The target is a cupin 2 conserved barrel domain-containing protein, or possibly one domain of it: MEVFKITRVYVDAHGESHFEEIAKPLRSVGEIGFLSEPEEVESIIFRKVLPTYDYDFHTAPARQFIVLLDGEIEIETSLGKKRQFKASDILLVEDTTGKGHRTKNLIPAVRSSIFITLKAKAEE

The starting design is a helical minibinder of 86 residues: NLRGLRRLTQAEILRQLRRLIRNVERELRRVLREAERSGRPNRERDEYIRLLQEALRELRRMLREAEGATDEGISDEIQYIMANQV

Predicted complex (target, then binder):
């Protein structure tokens, strides 16, 4: 099965943030290629950040896909795990409560990204 | 919270703005010193300096507004900007 890999940042029942690898399944559409199921979105935000970007622990304001277009970042979750991400990586940031995560630029250059805000999930 | 409008506290916003400003100020000083030592035009460096200067003006404007906030709190614009961070 063809998949589209995404790194998820989520919060557990104790308020700690974590990384998880998720895979969106892609269905064959004949000779055209592969498609996922559509996602409903609230908004899209285009962003550029300064080379000096270093944002302390914060929660996501909503569930958001983040498409990294250039540069390289490090995200640290609340228990101290760190992961690096670069251009073409896609994140799903969903730690809307809890201790949050922090993010800093690893390459001292202007960095471009797209935020895609999703609708809130119904509670389990 | 129900309408998706989640507000950061003044303290959180001030803390982050002050950190961002200090980082931009440090980088701007570094690049300006490099420009003085070089003595030569450099288009990419000059554009970068202007970018840093513009960012600093905007961050300082946001800081002044946030510091001056009353019990009504901080504007929705600043809340939106400071909340939508990676």
């Amino acid at each position: 099965m063809e998949v589209f890999k995404i790194t998820r940042v989520y919060v557990d029942a104790h308020g700690e943030s974590h990384f998880e690898e998720i895979a969106k399944p892609l269905r064959s559409v004949g000779e055209i290629g592969f498609l996922s199921e559509p996602e409903e979105v609230e908004s899209i935000i285009f962003r550029k950040v300064l080379p000096t970007y270093d944002y302390d622990f914060h929660t996501a304001p909503a569930r958001q896909f983040i498409v990294l277009l250039d540069g390289e970042i490090e995200i640290e979750t609340s228990l101290g795990k760190k992961r690096q991400f670069k251009a073409s990586d896609i994140l799903l940031v969903e730690d809307t409560t809890g201790k949050g995560h922090r993010t800093k630029n690893l390459i001292p250059a202007v960095r471009s990204s797209i935020f895609i805000t999703l609708k809130a999930k119904a509670e389990e | 919270n129900l309408r998706g409008l989640r507000r950061l506290t003044q303290a959180e916003i001030l803390r982050q703005l002050r950190r961002l400003i200090r980082n931009v100020e440090r980088e701007l000083r570094r690049v300006l010193r490099e420009a003085e030592r070089s003595g030569r035009p450099n288009r990419e460096r000059d554009e970068y300096i202007r970018l840093l200067q513009e960012a600093l003006r905007e961050l300082r404007r946001m800081l002044r507004e946030a510091e001056g906030a009353t019990d009504e709190g901080i504007s929705d614009e600043i809340q939106y900007i400071m909340a939508n961070q990676v």

The site combines strands and loops. The target's strands present hydrophobic Ile45, Ile66 and Phe115 alongside polar Arg47, Gln64, Thr103, Arg111 and Ser113, while a loop runs from Leu50 through Tyr55 and Asp56 to Pro61. The binder's first two helices meet this loop, and its C-terminal tail, Asn84 to Val86, reaches the strands.

All structures and effects on binding here come from computational prediction, and none from laboratory measurement. Each mutant carries one replacement in the binder and is compared with the current lead, which is initially the starting design.

For the Arg19 to Asp mutant, predicted affinity falls relative to the current lead. On the binder's first helix, Arg19 makes a salt bridge and a backbone hydrogen bond with the target's Asp54 and lies against Asp56, though it is also near the like-charged Arg102. The mutant has no reliable pose, but a short, negative side chain would probably lose the bridge and repel both aspartates.

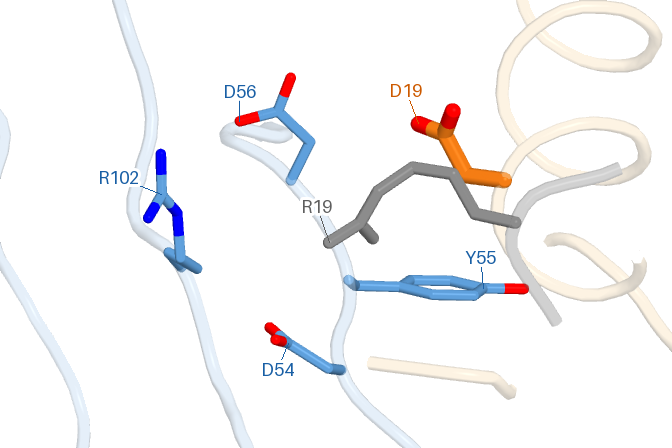
Arg19 to Asp, with the old side chain in gray, the new one in orange, and the target's Asp54, Tyr55, Asp56 and Arg102 in blue. Only one of the repeated predictions is pictured each time, with dashes for its possible hydrogen bonds; the discussion ignores those that don't recur across predictions.

The thing to know about Asn84 to Ser is that it weakens the predicted interaction. In the tail, Asn84 rests on the target's Ile45 and Phe115, hydrogen-bonds to Gln64, and bonds to Arg47 through its backbone. The mutant cannot be placed with confidence. Serine may be too short to combine that packing with the bond to Gln64.

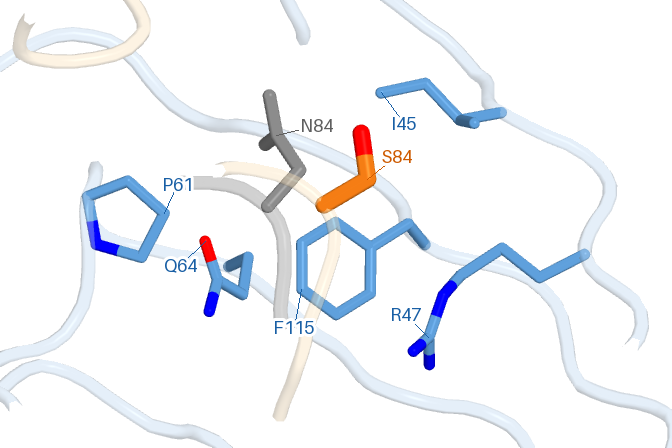
Asn84 to Ser, with the target's Ile45, Arg47, Gln64 and Phe115.

With Ala83 to Trp, predicted affinity is diminished versus the current lead. Ala83, at the end of the third helix, only grazes the target's Pro61. A large indole ring might crowd the target's loop or displace the neighboring tail, although the mutant's position is too uncertain to confirm either.

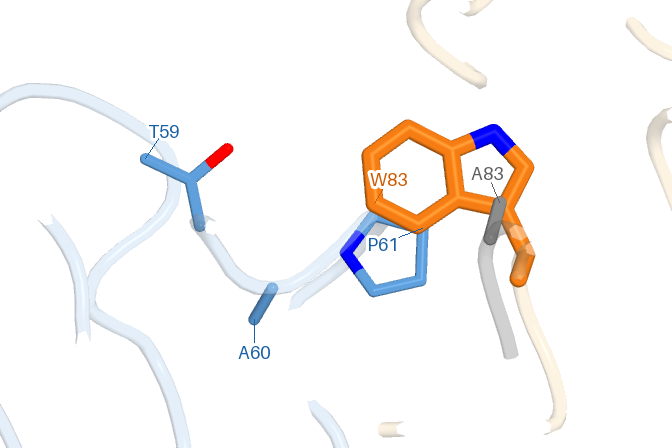
Ala83 to Trp, beside the target's Thr59, Ala60 and Pro61.

For Asn23 to Asp, computed affinity drops. Asn23 sits on the first helix, in marginal contact with the target's Thr52 and Asp54. No dependable pose emerges, but because the replacement adds a negative charge with little change in shape, repulsion from Asp54 is a reasonable inference.

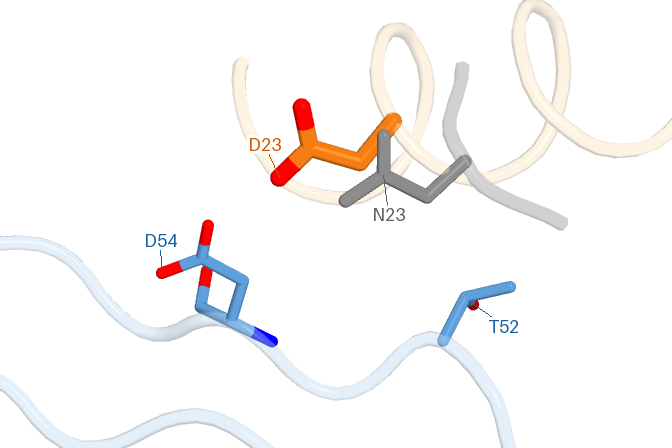
Asn23 to Asp, with the target's Thr52 and Asp54.

Gln16 to Ile weakens the modelled interaction. Gln16, also on the first helix, lies against the target's Tyr55 and Asp56 and hydrogen-bonds to the backbone of Asp56. Isoleucine offers a nonpolar surface but cannot make that bond, which may be why the model finds no convincing placement.

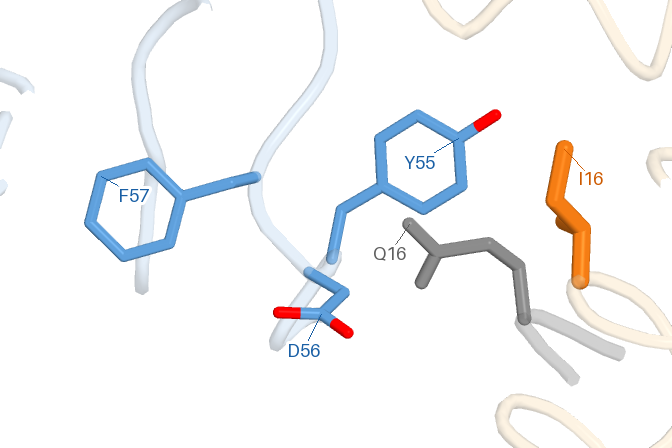
Gln16 to Ile, near the target's Tyr55, Asp56 and Phe57.

Gln85 to Tyr leaves predicted affinity diminished. In the tail, Gln85 hydrogen-bonds to the target's Arg47 and Tyr53, nestles against Tyr53 and Tyr55, and bonds to His58 through its backbone. The mutant's pose is unresolved. A rigid ring probably cannot put its hydroxyl where the flexible glutamine puts its amide.

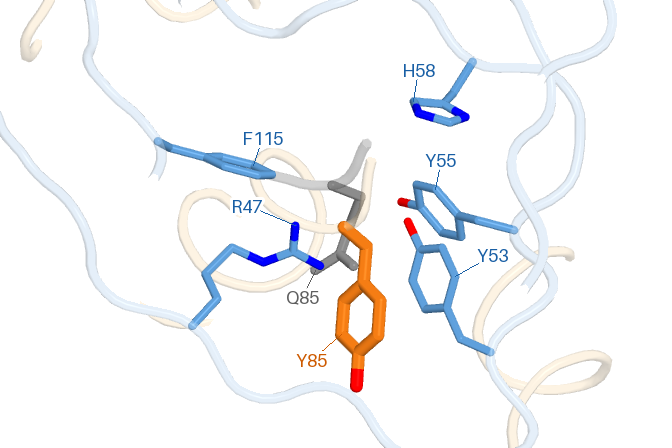
Gln85 to Tyr, among the target's Arg47, Tyr53, Tyr55 and His58.

For the Gln16 to Tyr mutant, expected affinity falls. Tyrosine could in principle both stack on the target's Tyr55 and donate a hydrogen bond, yet no trustworthy complex results. Its bulk and geometry may be incompatible with the bond that glutamine makes to the Asp56 backbone.

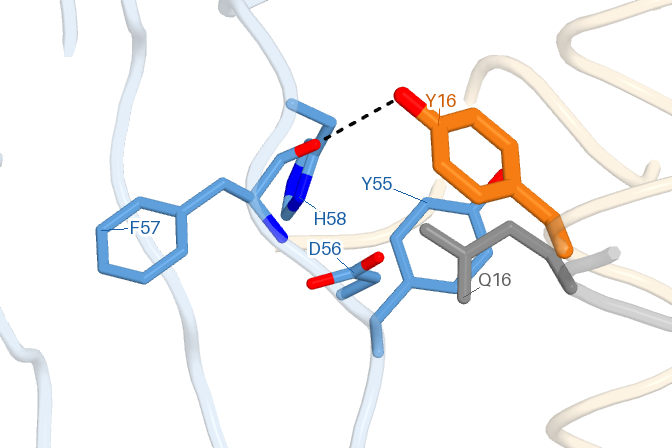
Gln16 to Tyr, with the target's loop from Tyr55 to His58.

The thing to know about Gln85 to Leu is that it weakens the computed interaction. Leucine is near glutamine in size, but its side chain cannot hydrogen-bond to the target's Arg47 or Tyr53. The pose is again uncertain. Taken with the tyrosine mutant, this suggests that the position needs a well-placed polar group as well as packing.

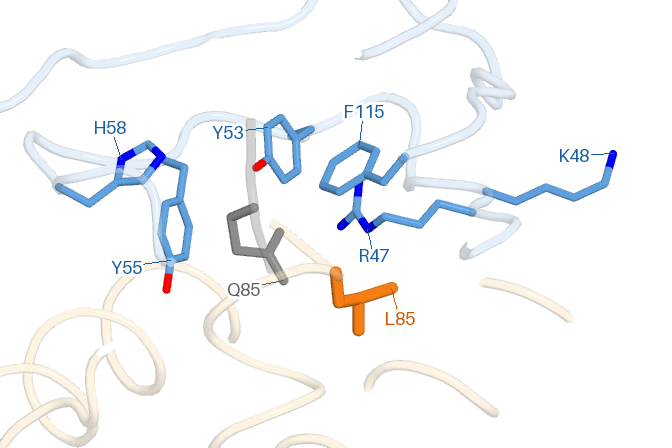
Gln85 to Leu, overlaid on the earlier design's pose, with the target's Arg47, Tyr53, Tyr55 and His58.

With Gln16 to Asn, predicted affinity is reduced. Asparagine keeps the amide but is one methylene shorter, and it gives no reliable pose either. Together, the replacements at this position suggest that both the amide and its reach matter for meeting the target's Asp56 backbone while lying on Tyr55.

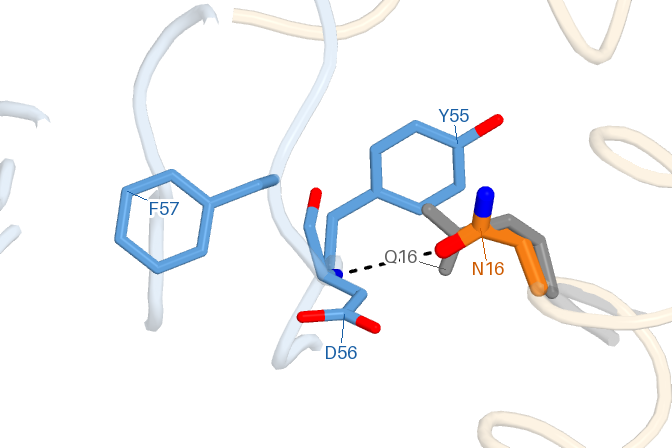
Gln16 to Asn, beside the target's Tyr55, Asp56 and Phe57.

For Leu59 to Tyr, predicted affinity rises. Neither side chain, on the binder's second helix, makes steady contact with the target. Elsewhere, the binder's Arg6 now meets the target's Pro61, and the Val86 backbone gains a hydrogen bond to His101. Packing is lost between the binder's Arg15, Leu51 and Gln85 and the target's Asp56, Val110 and Tyr53, respectively. The binder may sit a little differently, but these contacts do not clearly explain the gain. This mutant becomes the current lead.

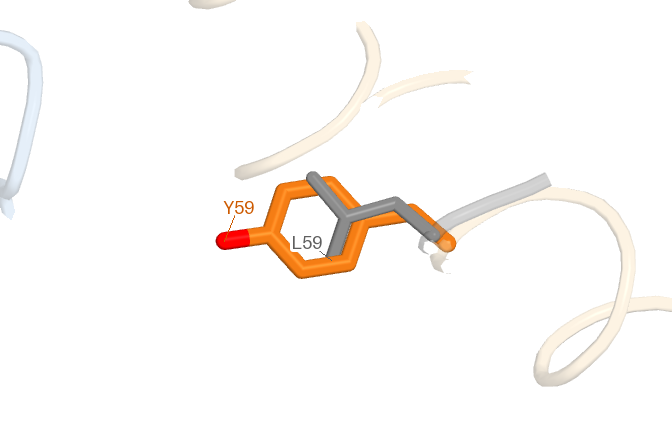
Leu59 to Tyr, with no target residue near enough to be drawn.

Val86 to Asn weakens the predicted interaction. The binder's terminal valine sits against the target's Ile66, Thr103 and Phe115, while its backbone bonds to Tyr53, His58, His101 and Thr103. Asparagine keeps the packing on Ile66 and Phe115, bonds to both histidines with its side chain and to Arg47 and Tyr53 with its backbone, but loses Thr103. The binder's Asn84 also leaves Ile45, and Gln85 trades its side-chain bonds to Arg47 and Tyr53 for a backbone bond to Tyr53. The new bonds seem not to repay this disturbance of the tail.

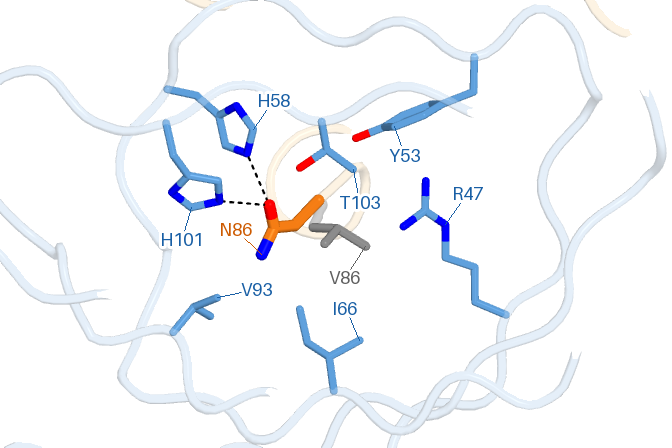
Val86 to Asn, with the target's Arg47, Tyr53, His58, Ile66, His101 and Thr103.

With Val86 to Glu, predicted affinity is greatly improved over the current lead. Glutamate retains the packing on the target's Ile66, Thr103 and Phe115 and the backbone bonds to Tyr53, His101 and Thr103. It also lies along Arg47, forms salt bridges with Arg47 and Arg111, and hydrogen-bonds to Ser113. The backbone bond to His58 now comes from the binder's Gln85. Glutamate appears to suit both parts of this pocket, with methylenes for the hydrophobic wall and a carboxylate for the arginines. This mutant becomes the current lead.

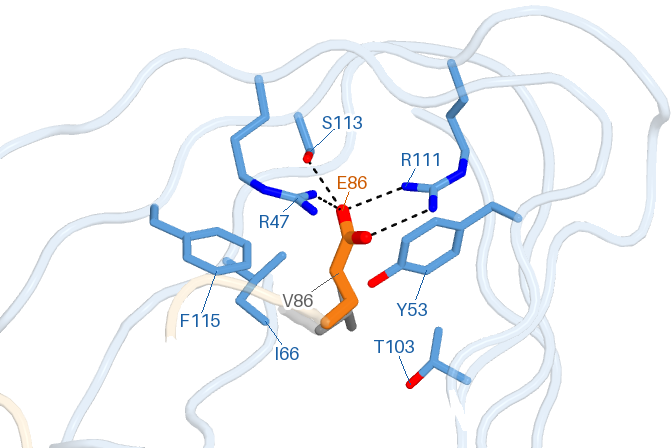
Val86 to Glu, among the target's Arg47, Ile66, Thr103, Arg111, Ser113 and Phe115.

For the Glu86 to Ser mutant, computed affinity falls steeply. Serine keeps only a backbone bond to the target's Thr103, giving up the salt bridges, the bond to Ser113 and the pocket packing. The binder's Gln85 loses its bond to His58, while Gln85 and Ala55 pick up packing on the target's Tyr53 and Leu50, respectively. A small, neutral side chain probably leaves the pocket underfilled and its charges unmatched, so Glu86 stays.

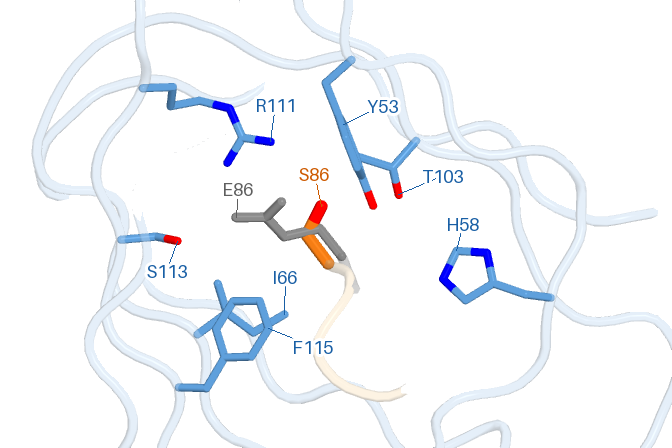
Glu86 to Ser, with the target's Ile66, Thr103, Arg111, Ser113 and Phe115.

The thing to know about Tyr48 to Gln is that it leaves the predicted interaction about the same. On the second helix, Tyr48 leans on the target's Pro51, whereas glutamine finds no steady partner. The binder's Ala55 meanwhile settles against the target's Leu50. The ring's contact is either minor or offset by this shift, and the current lead keeps Tyr48.

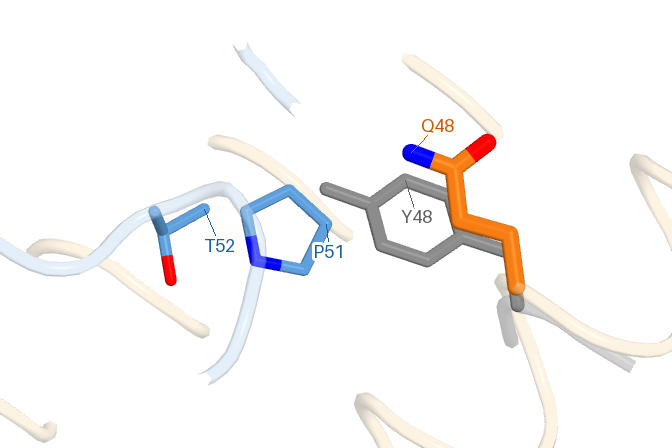
Tyr48 to Gln, near the target's Pro51 and Thr52.

With Ala55 to Gly, predicted affinity is improved. In the current lead this second-helix residue only brushes the target's Leu50, and glycine does the same. Its neighbors do more: the binder's Leu51 now packs against the target's Pro51 and Val110, and the binder's Tyr59 reaches Leu50. Glycine usually costs helix stability, but removing the methyl group may let this helix lie closer to the target. The mutant becomes the current lead.

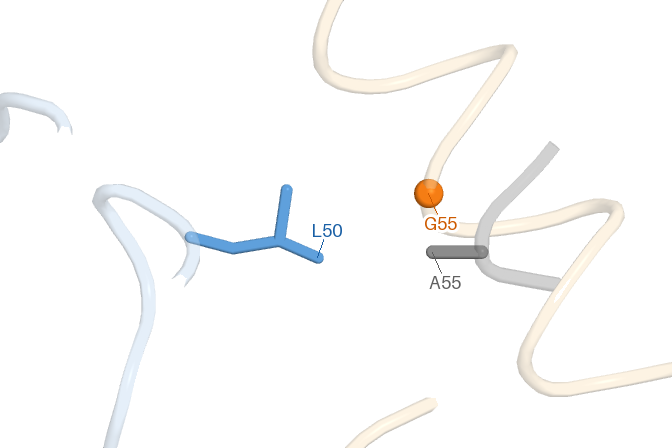
Ala55 to Gly, beside the target's Leu50.

For Met82 to Phe, expected affinity stays about level. Either residue, on the third helix, rests on the target's Tyr55 and hydrogen-bonds to it through the backbone. The binder's Gln16 loses a bond to the backbone of the target's Phe57. An aromatic ring seems to offer no net advantage over methionine, so Met82 remains.

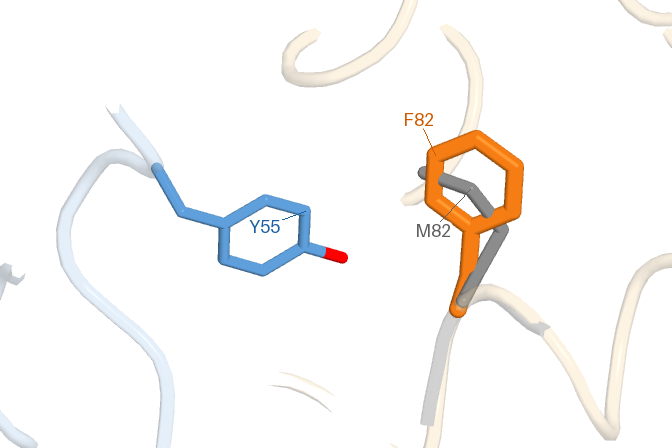
Met82 to Phe, with the target's Tyr55.

The best design overall combines Leu59 to Tyr, Val86 to Glu and Ala55 to Gly. Its interface is modelled with confidence, and its predicted affinity is far above that of the starting design: NLRGLRRLTQAEILRQLRRLIRNVERELRRVLREAERSGRPNRERDEYIRLLQEGLREYRRMLREAEGATDEGISDEIQYIMANQE

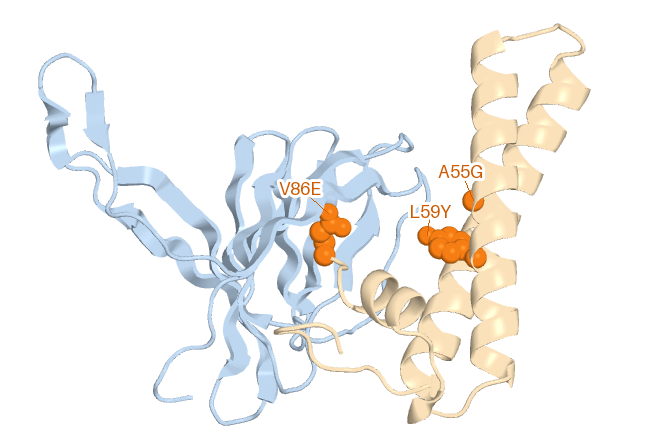
The whole final complex, with the target in pale blue, the binder in pale orange, and side chains that differ from the start as orange spheres.

Against this target, the predictions favor above all a tail that matches the barrel in both shape and charge. Binder position 86 is best served by glutamate, which packs on the target's Ile66 and Phe115 while pairing with Arg47 and Arg111, and the shorter, neutral asparagine and serine are disfavored. Beside it, the binder's Asn84 and Gln85 supply amides that combine packing with hydrogen bonds. Serine at 84, leucine or tyrosine at 85, and tryptophan at 83 are replacements to avoid.

Along the target's loop, the predictions favor glutamine at binder position 16 to reach the Asp56 backbone, arginine at 19 to pair with Asp54, and no aspartate at 19 or 23. On the second helix they favor glycine at 55 and tyrosine at 59, a combination in which the binder's Leu51 and Tyr59 cover the target's hydrophobic patch of Leu50, Pro51 and Val110. Binder positions 48 and 82 look more tolerant, accepting glutamine and phenylalanine, respectively, with little change in predicted affinity.